# Mutations in a nanobody designed against a Shewanella Fis family transcriptional regulator

The starting design is a 126-residue nanobody (VHH) modelled against a mostly helical face of its target, a Fis family transcriptional regulator from Shewanella.

Target sequence: MRKSDKKIENTIRMVLTEVCERLKGEVVGFEWLTHKVNFNNVNQTLTITFMFDSFASLRSAKAALKTDEMAKEAANALAKQNIHLKNFVKQCHFDTDERNG

Starting design: QVQLVESGGGLVQPGGSLRLSCAASGFSEPDLAQPSKGWFRQAPGQGLEAVAAIIGDEGSLYYADSVKGRFTISRDNSKNTLYLQMNSLRAEDTAVYYCAAMDLILPGPGGAAHYWGQGTLVTVSS

Co-folded model of the target and the binder:
Amino acid sequence: MRKSDKKIENTIRMVLTEVCERLKGEVVGFEWLTHKVNFNNVNQTLTITFMFDSFASLRSAKAALKTDEMAKEAANALAKQNIHLKNFVKQCHFDTDERNG
Amino acid sequence: QVQLVESGGGLVQPGGSLRLSCAASGFSEPDLAQPSKGWFRQAPGQGLEAVAAIIGDEGSLYYADSVKGRFTISRDNSKNTLYLQMNSLRAEDTAVYYCAAMDLILPGPGGAAHYWGQGTLVTVSS
């Protein structure tokens, strides 16, 4: 990993930690997030997956358009650090580890 | 038990300075896998904001744009203490400041802050 890539990765992690902690206080059932990125094209390849504790909480958040707000909040926070997602609607994903029982 | 205790907050005039300290305890050699530490703040009625951090073993620095050039983060590993020197303070810096230890080494679910201090209030007012 190049030195410049490491700085970008650290920036992404700090911004997304801020977003994660803020959203845990605002969105019922949201627990954590993760990201993937190709450093050759950060703005187009950075993806964020927001993880919920259950299908029920995820469904509720989607129905209330909370997931749309979460994606916007992440995009806005990244933009303050000069990371401009090309299409944040497609670059943000929402999921759960819950199993159908 | 990992504990983070902030100190150094208080009332200060605009343009003034404060130095925050965060004493960390309860870390062992295996707990050194969480080397990233930082400062977050929350102003009244606002969401949480990342302010500054020292990231990874190499000690890479992060600063929010709003504090660059005014705030300096540092650490004293012999005392297991993190510092935030805040200069040229402004009214918008008024907030509760939290020290946090973050596991930024692991991919996936380890990207969130894991340990938080109790917070220390900084008030910037005439």

All structures and outcomes here come from computational prediction, and none from an assay. Numbering is sequential along each chain and follows no antibody scheme.

Binder residues Ala53, Ile55 and Tyr62 in CDR2 and Met102 in CDR3 gather around target Met14, while binder Glu58 forms a salt bridge with target Lys6. In CDR3, Leu104 lies against target Arg13 and Pro109 against target Trp32, a strand residue. The framework meets target Thr17, Glu18, Glu21 and Arg22. Each design mutates the baseline, meaning the best binder so far, and is compared with it.

Design 1. Pro109Leu/Ala112Val changes the proline resting on target Trp32 and a CDR3 alanine that grazes target Thr17 and Glu21. The pair is predicted to be severely damaging. No reliable pose emerges. Lost proline rigidity or crowding by valine could be responsible.

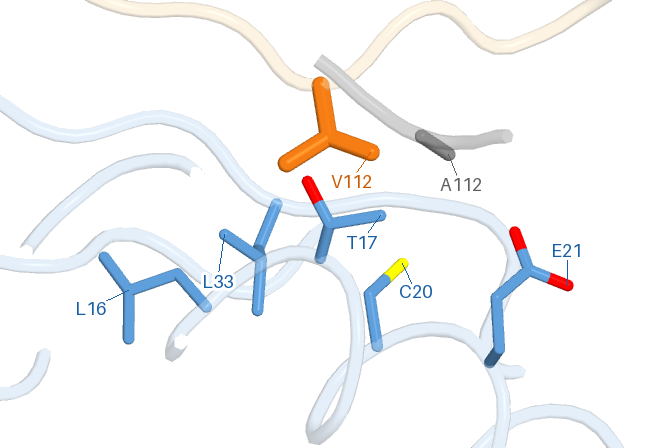
Ala112Val near target Thr17 and Glu21, with the old side chain in gray, the new one in orange and target residues in blue. In every panel, a dashed line is a polar contact in that particular model; the discussion ignores those that don't recur across predictions.

Design 2. Met102Phe/Ala112Thr replaces a methionine packed against target Met14 and the same alanine near target Thr17 and Glu21. This design underperforms by a wide margin in silico. Its placement is uncertain, but a rigid ring and a branched side chain may fit less easily against the helix.

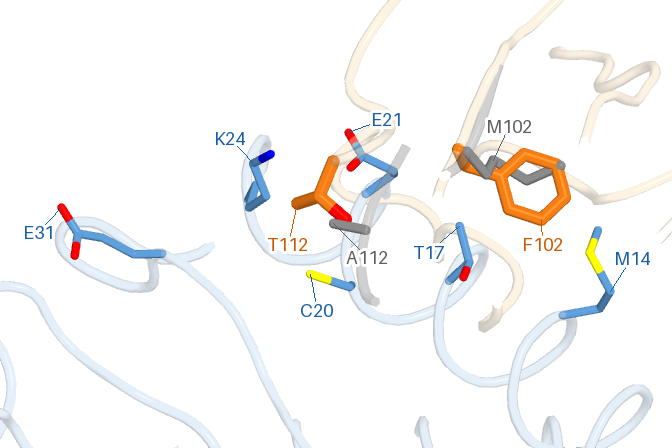
Met102Phe/Ala112Thr overlaid on the baseline pose, with target Met14, Thr17 and Glu21.

Design 3. Ile105Leu alters a CDR3 residue that only brushes target Arg13. The mutation is predicted to strengthen binding and enters the baseline. Leu105 packs against target Leu33, so moving the side-chain branch outward probably lets it reach a hydrophobic partner on the strand.

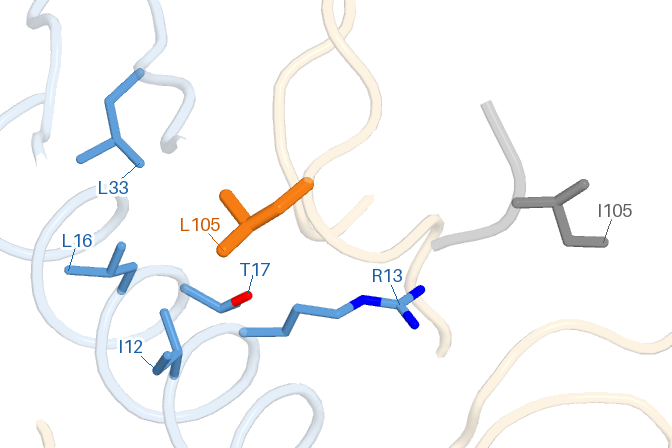
Ile105Leu with target Arg13, Leu16 and Leu33, the earlier binder overlaid on the variant's pose.

Design 4. Gly56Asp adds a negative charge at a CDR2 position with no consistent target contact. Predicted binding weakens sharply. The binder has no dependable placement, and contacts do not explain the loss.

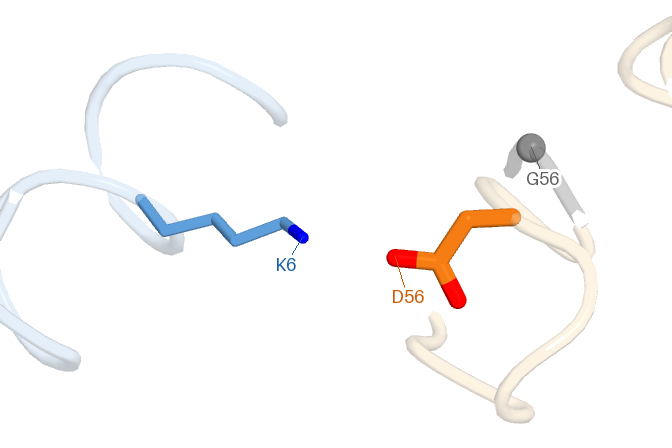
Gly56Asp overlaid on the baseline pose, with target Lys6.

Design 5. Gly111Phe puts an aromatic ring on a CDR3 residue that lightly touches target Lys24. It is predicted to be highly damaging. The complex is poorly defined, possibly because the loop, with its present sequence, cannot accommodate the ring.

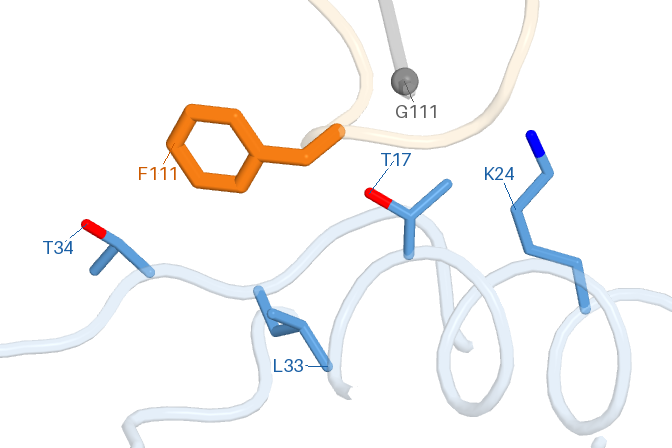
Gly111Phe overlaid on the baseline pose, with target Thr17, Lys24 and Leu33.

Design 6. In Leu104Pro/Gly108Ser, the original leucine lies against target Arg13 and Met14, with a backbone hydrogen bond to the arginine, and the glycine skims target Trp32. The design greatly underperforms in silico and yields no trustworthy pose. Either mutation could distort CDR3, since each restricts backbone freedom.

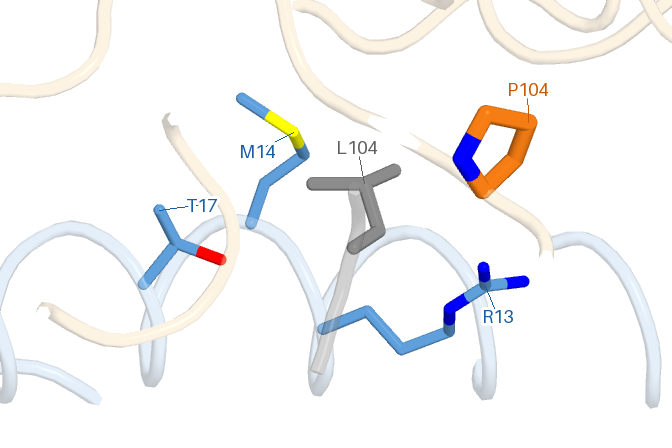
Leu104Pro overlaid on the baseline pose, with target Arg13, Met14 and Thr17.

Design 7. Ala53Leu/Tyr62Phe/Met102Gln/Gly108Glu changes much of the cluster around target Met14, including the tyrosine that also meets target Thr11, plus the glycine near target Trp32. Together they are predicted to weaken binding greatly. No clear binding mode remains. Altered size and polarity around the target methionine are plausible causes, though no mutation is isolated.

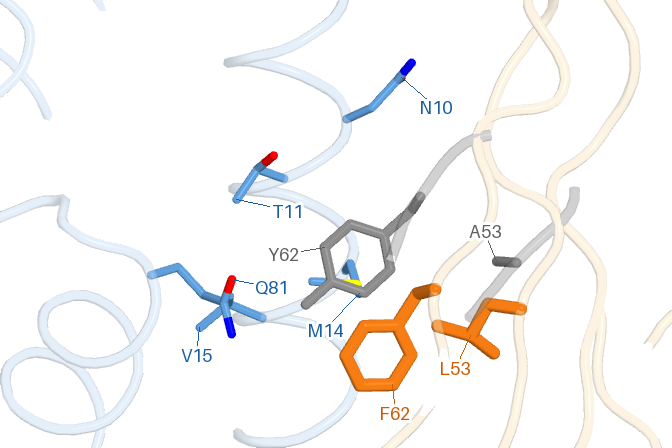
Tyr62Phe and Ala53Leu with target Thr11, Met14 and Gln81.

Design 8. Tyr62Arg/Leu105Val replaces the ring lying on target Thr11 and Met14 and the leucine on target Leu33. The predicted damage is large, and the pose is unreliable. Arginine may bring charge into a nonpolar contact, and valine may be too short to reach the strand.

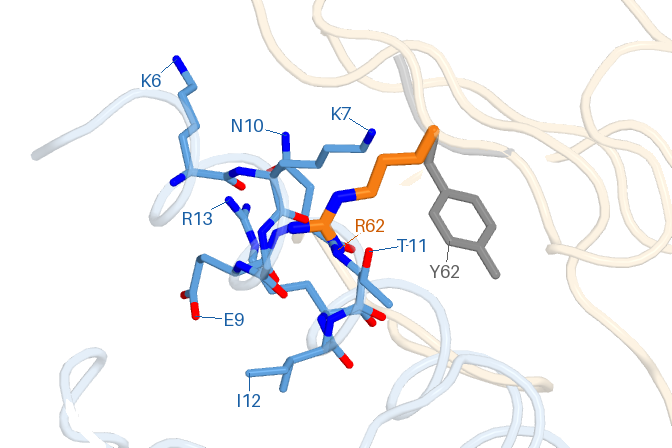
Tyr62Arg overlaid on the baseline pose, with target Lys7, Asn10 and Thr11.

Design 9. Ser60Arg/Gly108Val enlarges residues in marginal contact, the serine with target Lys6 and Asn10 and the glycine with target Trp32. In silico, the design underperforms badly. It cannot be placed with confidence. Repulsion from the target lysine or strain in CDR3 could contribute.

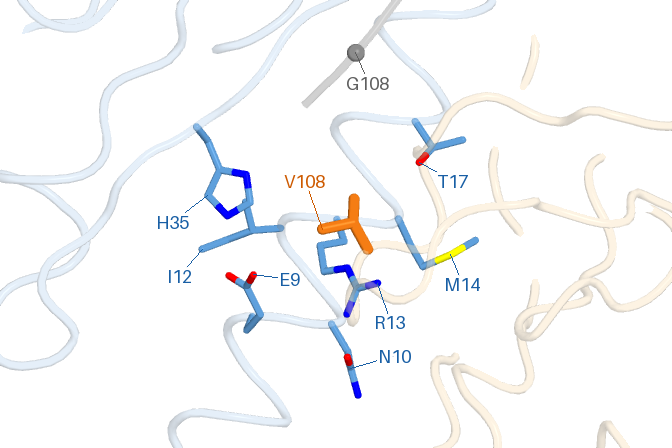
Gly108Val overlaid on the baseline pose, with target Glu9, Arg13 and His35.

Design 10. Ile55Phe/Met102Asp/Leu105Ser/Gly108Ser changes the isoleucine on target Asn10 and Met14, the methionine on target Met14, the leucine on target Leu33 and the glycine near target Trp32. Binding is predicted to be far weaker. No dependable pose results, perhaps because aspartate and serine are poor substitutes for hydrophobic packing.

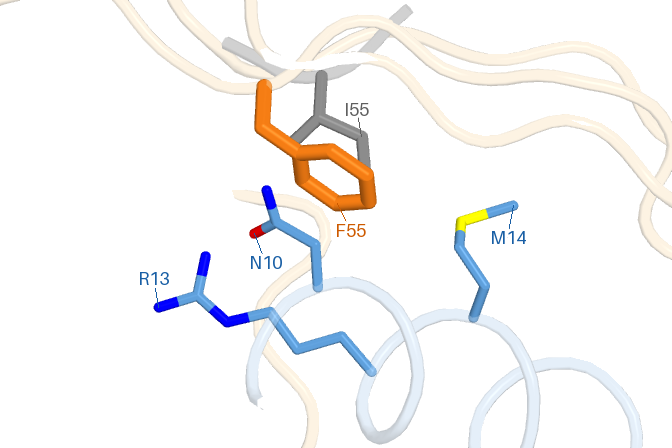
Ile55Phe with target Asn10, Arg13 and Met14.

Design 11. Ala112Glu/Ala113Lys replaces CDR3 alanines, the first now packed against target Thr17 and the second just reaching target Glu21. The combination is predicted to be very damaging. Although lysine could in principle pair with that glutamate, the model gives no reliable complex. Long charged side chains may not fit here.

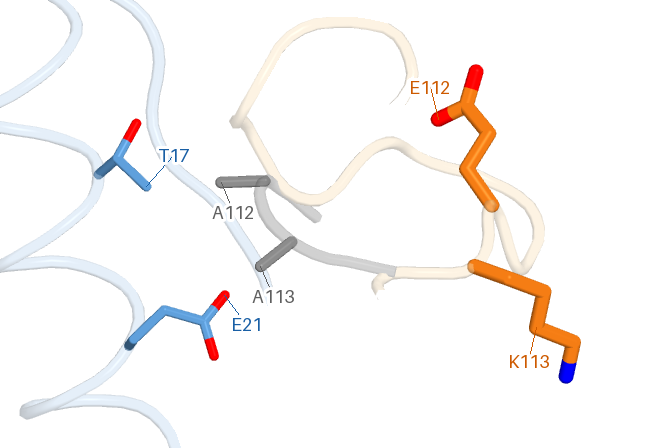
Ala112Glu/Ala113Lys overlaid on the baseline pose, with target Thr17 and Glu21.

Design 12. Leu106Gly/Pro109Tyr/Gly111Phe/Ala113Ile alters a stretch of CDR3. The leucine has no stable contact, the proline rests on target Trp32, and the glycine and alanine graze target Lys24 and Glu21, respectively. The design far outperforms the baseline in silico, and all four mutations carry forward. In a shifted pose, Tyr109 packs against target Trp32 and Thr34 and makes a backbone hydrogen bond to target Arg13, which Gly106 brushes. Phe111 covers target Arg13 and Met14, with a backbone hydrogen bond to target Thr17. Ile113 meets target Thr17 and Glu21, while binder Phe40 leaves that threonine. Binder Gly108 now bonds backbone to backbone with target His35. Broader packing across helix and strand probably underlies the gain. Gly111Phe was damaging alone in design 5, so its fit seems to depend on the accompanying mutations.

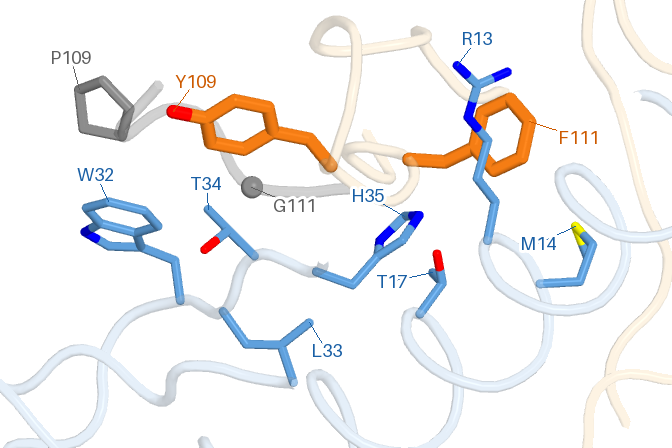
Pro109Tyr and Gly111Phe with target Arg13, Met14, Trp32 and Thr34, the earlier binder overlaid on the variant's pose.

Design 13. Tyr62His/Gly108Tyr/Tyr109Met/Phe111His changes the glycine bonded to target His35 and the rings covering target Thr11, Arg13, Met14, Trp32 and Thr34. A large loss of binding is predicted, with no well-defined pose. The more polar histidines may pack less well, or a bulky residue 108 may obstruct the strand contact.

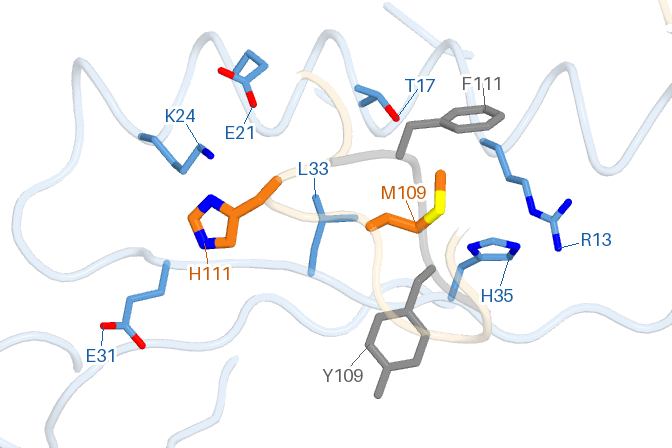
Phe111His and Tyr109Met overlaid on the baseline pose, with target Arg13, Thr17 and Leu33.

Design 14. Gly56Asp/Leu104Ser mutates the CDR2 glycine that lacks a steady partner and the leucine lying on target Arg13. The pair is predicted to be advantageous and joins the baseline. Asp56 forms a salt bridge with target Lys6, Ser104 hydrogen-bonds to target Arg13, and binder Gly108 gains backbone hydrogen bonds to target Glu9 and Thr34. Polar partners plausibly suit these basic target residues, though neither mutation can take sole credit. Given design 4, the aspartate may need the remodelled CDR3 or Ser104.

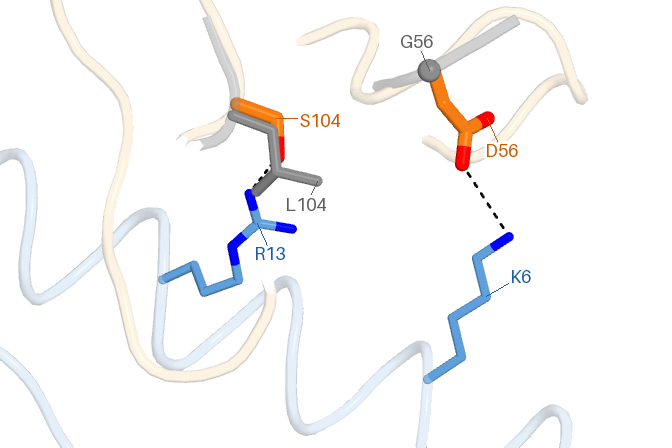
Leu104Ser and Gly56Asp with target Lys6 and Arg13.

Design 15. Gly108Ser/Phe111Pro replaces the glycine bonded to target Glu9, Thr34 and His35 and the phenylalanine engaging target Arg13, Met14 and Thr17. It underperforms heavily in silico. The pose shifts, leaving Ser108 in faint contact with target Leu33 and Thr34 and Pro111 on target Trp32. Binder Ser104 also loses its bond to target Arg13. Lost strand bonding and lost aromatic cover on the helix are likely contributors.

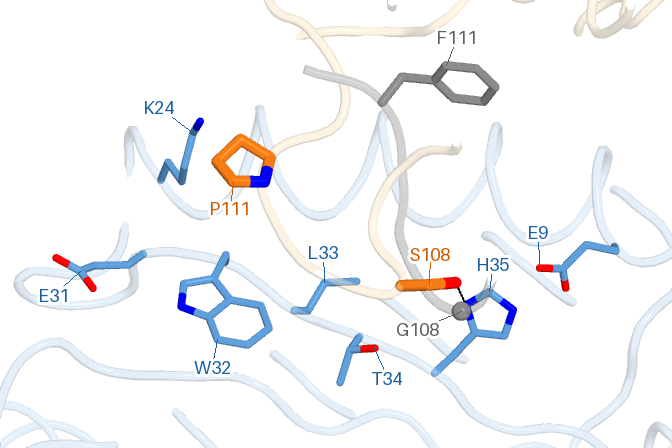
Gly108Ser/Phe111Pro with target Glu9, Trp32, Thr34 and His35.

Design 16. Ser60Tyr/Gly108Leu changes the serine skimming target Lys6 and Asn10 and the glycine bonded to target Glu9, Thr34 and His35. The mutations are predicted to weaken binding substantially. Tyr60 packs against target Lys7 and Asn10 and hydrogen-bonds to target Thr11, but Leu108 only grazes target Thr34 and His35, and binder Ser104 loses its bond to target Arg13. The added CDR2 contacts apparently cannot offset the CDR3 losses.

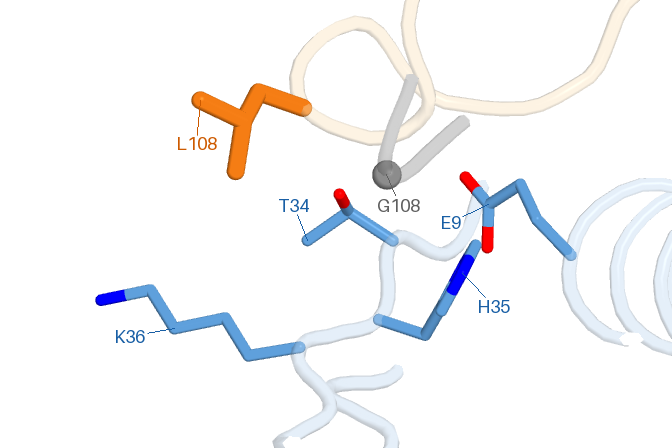
Gly108Leu with target Glu9, Thr34 and His35.

Design 17. Gly106Asn/Tyr109Arg alters the glycine brushing target Arg13 and the tyrosine that bonds to that arginine and covers target Trp32 and Thr34. The result is predicted to be strongly damaging. Asn106 has no consistent partner, and Arg109 retains only the packing on target Trp32. The tyrosine's broader contact is probably missed, and positive charge near target Arg13 may add a penalty.

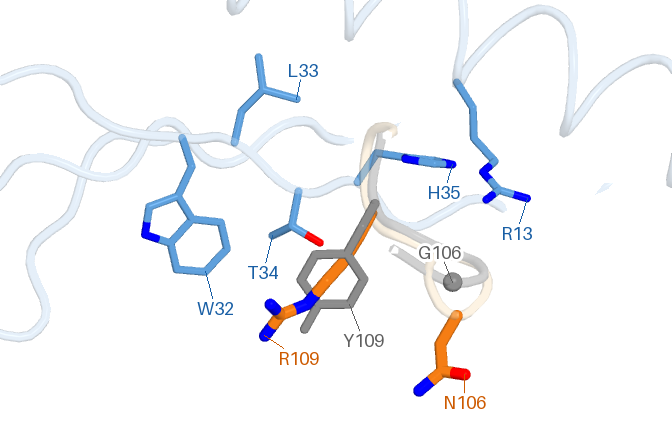
Tyr109Arg and Gly106Asn with target Arg13, Trp32 and Thr34.

Design 18. Gly108Ser/Tyr109Leu/Phe111Pro/Ile113Ala changes the CDR3 residues that engage target Trp32, Thr34 and His35 on the strand and target Glu9, Arg13, Met14, Thr17 and Glu21 on the helix. The design underperforms severely in silico. No credible pose remains, presumably because backbone freedom and packing surface are removed together.

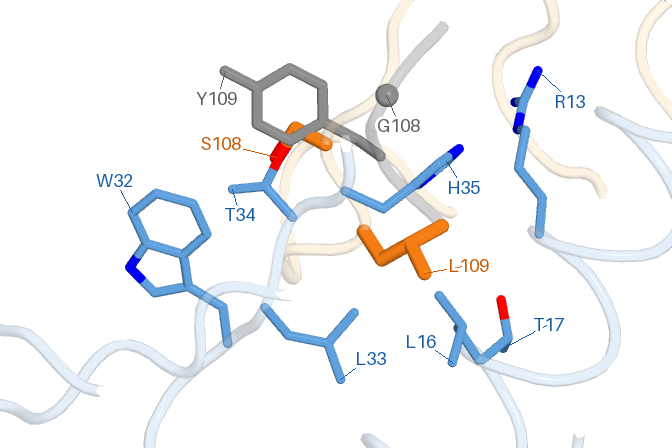
Tyr109Leu and Gly108Ser with target Arg13, Trp32, Thr34 and His35.

Design 14 is the best overall. It carries Gly56Asp/Leu104Ser/Ile105Leu/Leu106Gly/Pro109Tyr/Gly111Phe/Ala113Ile, far outperforms the starting design in silico and has a confidently predicted interface.

Final design: QVQLVESGGGLVQPGGSLRLSCAASGFSEPDLAQPSKGWFRQAPGQGLEAVAAIIDDEGSLYYADSVKGRFTISRDNSKNTLYLQMNSLRAEDTAVYYCAAMDSLGPGYGFAIHYWGQGTLVTVSS

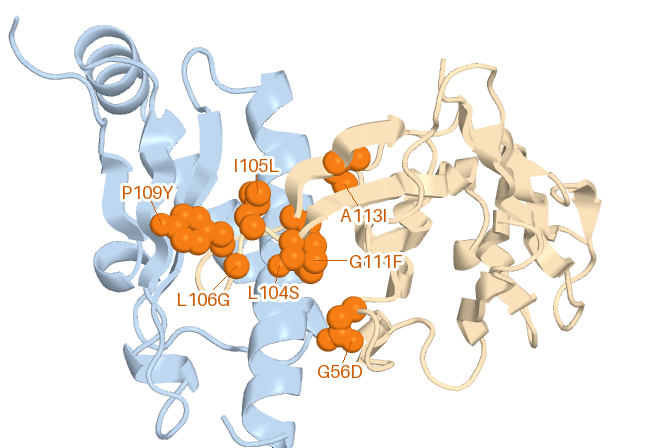
The whole final complex, with the target in pale blue, the binder in pale orange and side chains that differ from the start as orange spheres.

The predictions favor a binder that covers the target helix with nonpolar side chains. Binder Ala53, Ile55, Tyr62, Met102 and Phe111 surround target Met14, and binder Ile113 and Trp116 extend the cover toward target Glu21. At the strand, they favor tyrosine at binder position 109, against target Trp32 and Thr34, and glycine at 108, whose backbone pairs with target His35. Leucine is preferred to isoleucine at 105, although its packing on target Leu33 is seen in an earlier pose. For the target's basic residues, the favored partners are Asp56 and Glu58 at target Lys6 and a small hydrogen-bonding Ser104 at target Arg13.

The predictions disfavor a side chain at binder position 108, charged or more polar replacements around target Met14, and loss of the rings at 109 and 111 once both are present, although this evidence comes from combined mutations. They also favor keeping Gly106, Tyr109, Phe111 and Ile113 as a set, since Phe111 and Asp56 are each predicted to be damaging when added alone to a binder without the remodelled loop.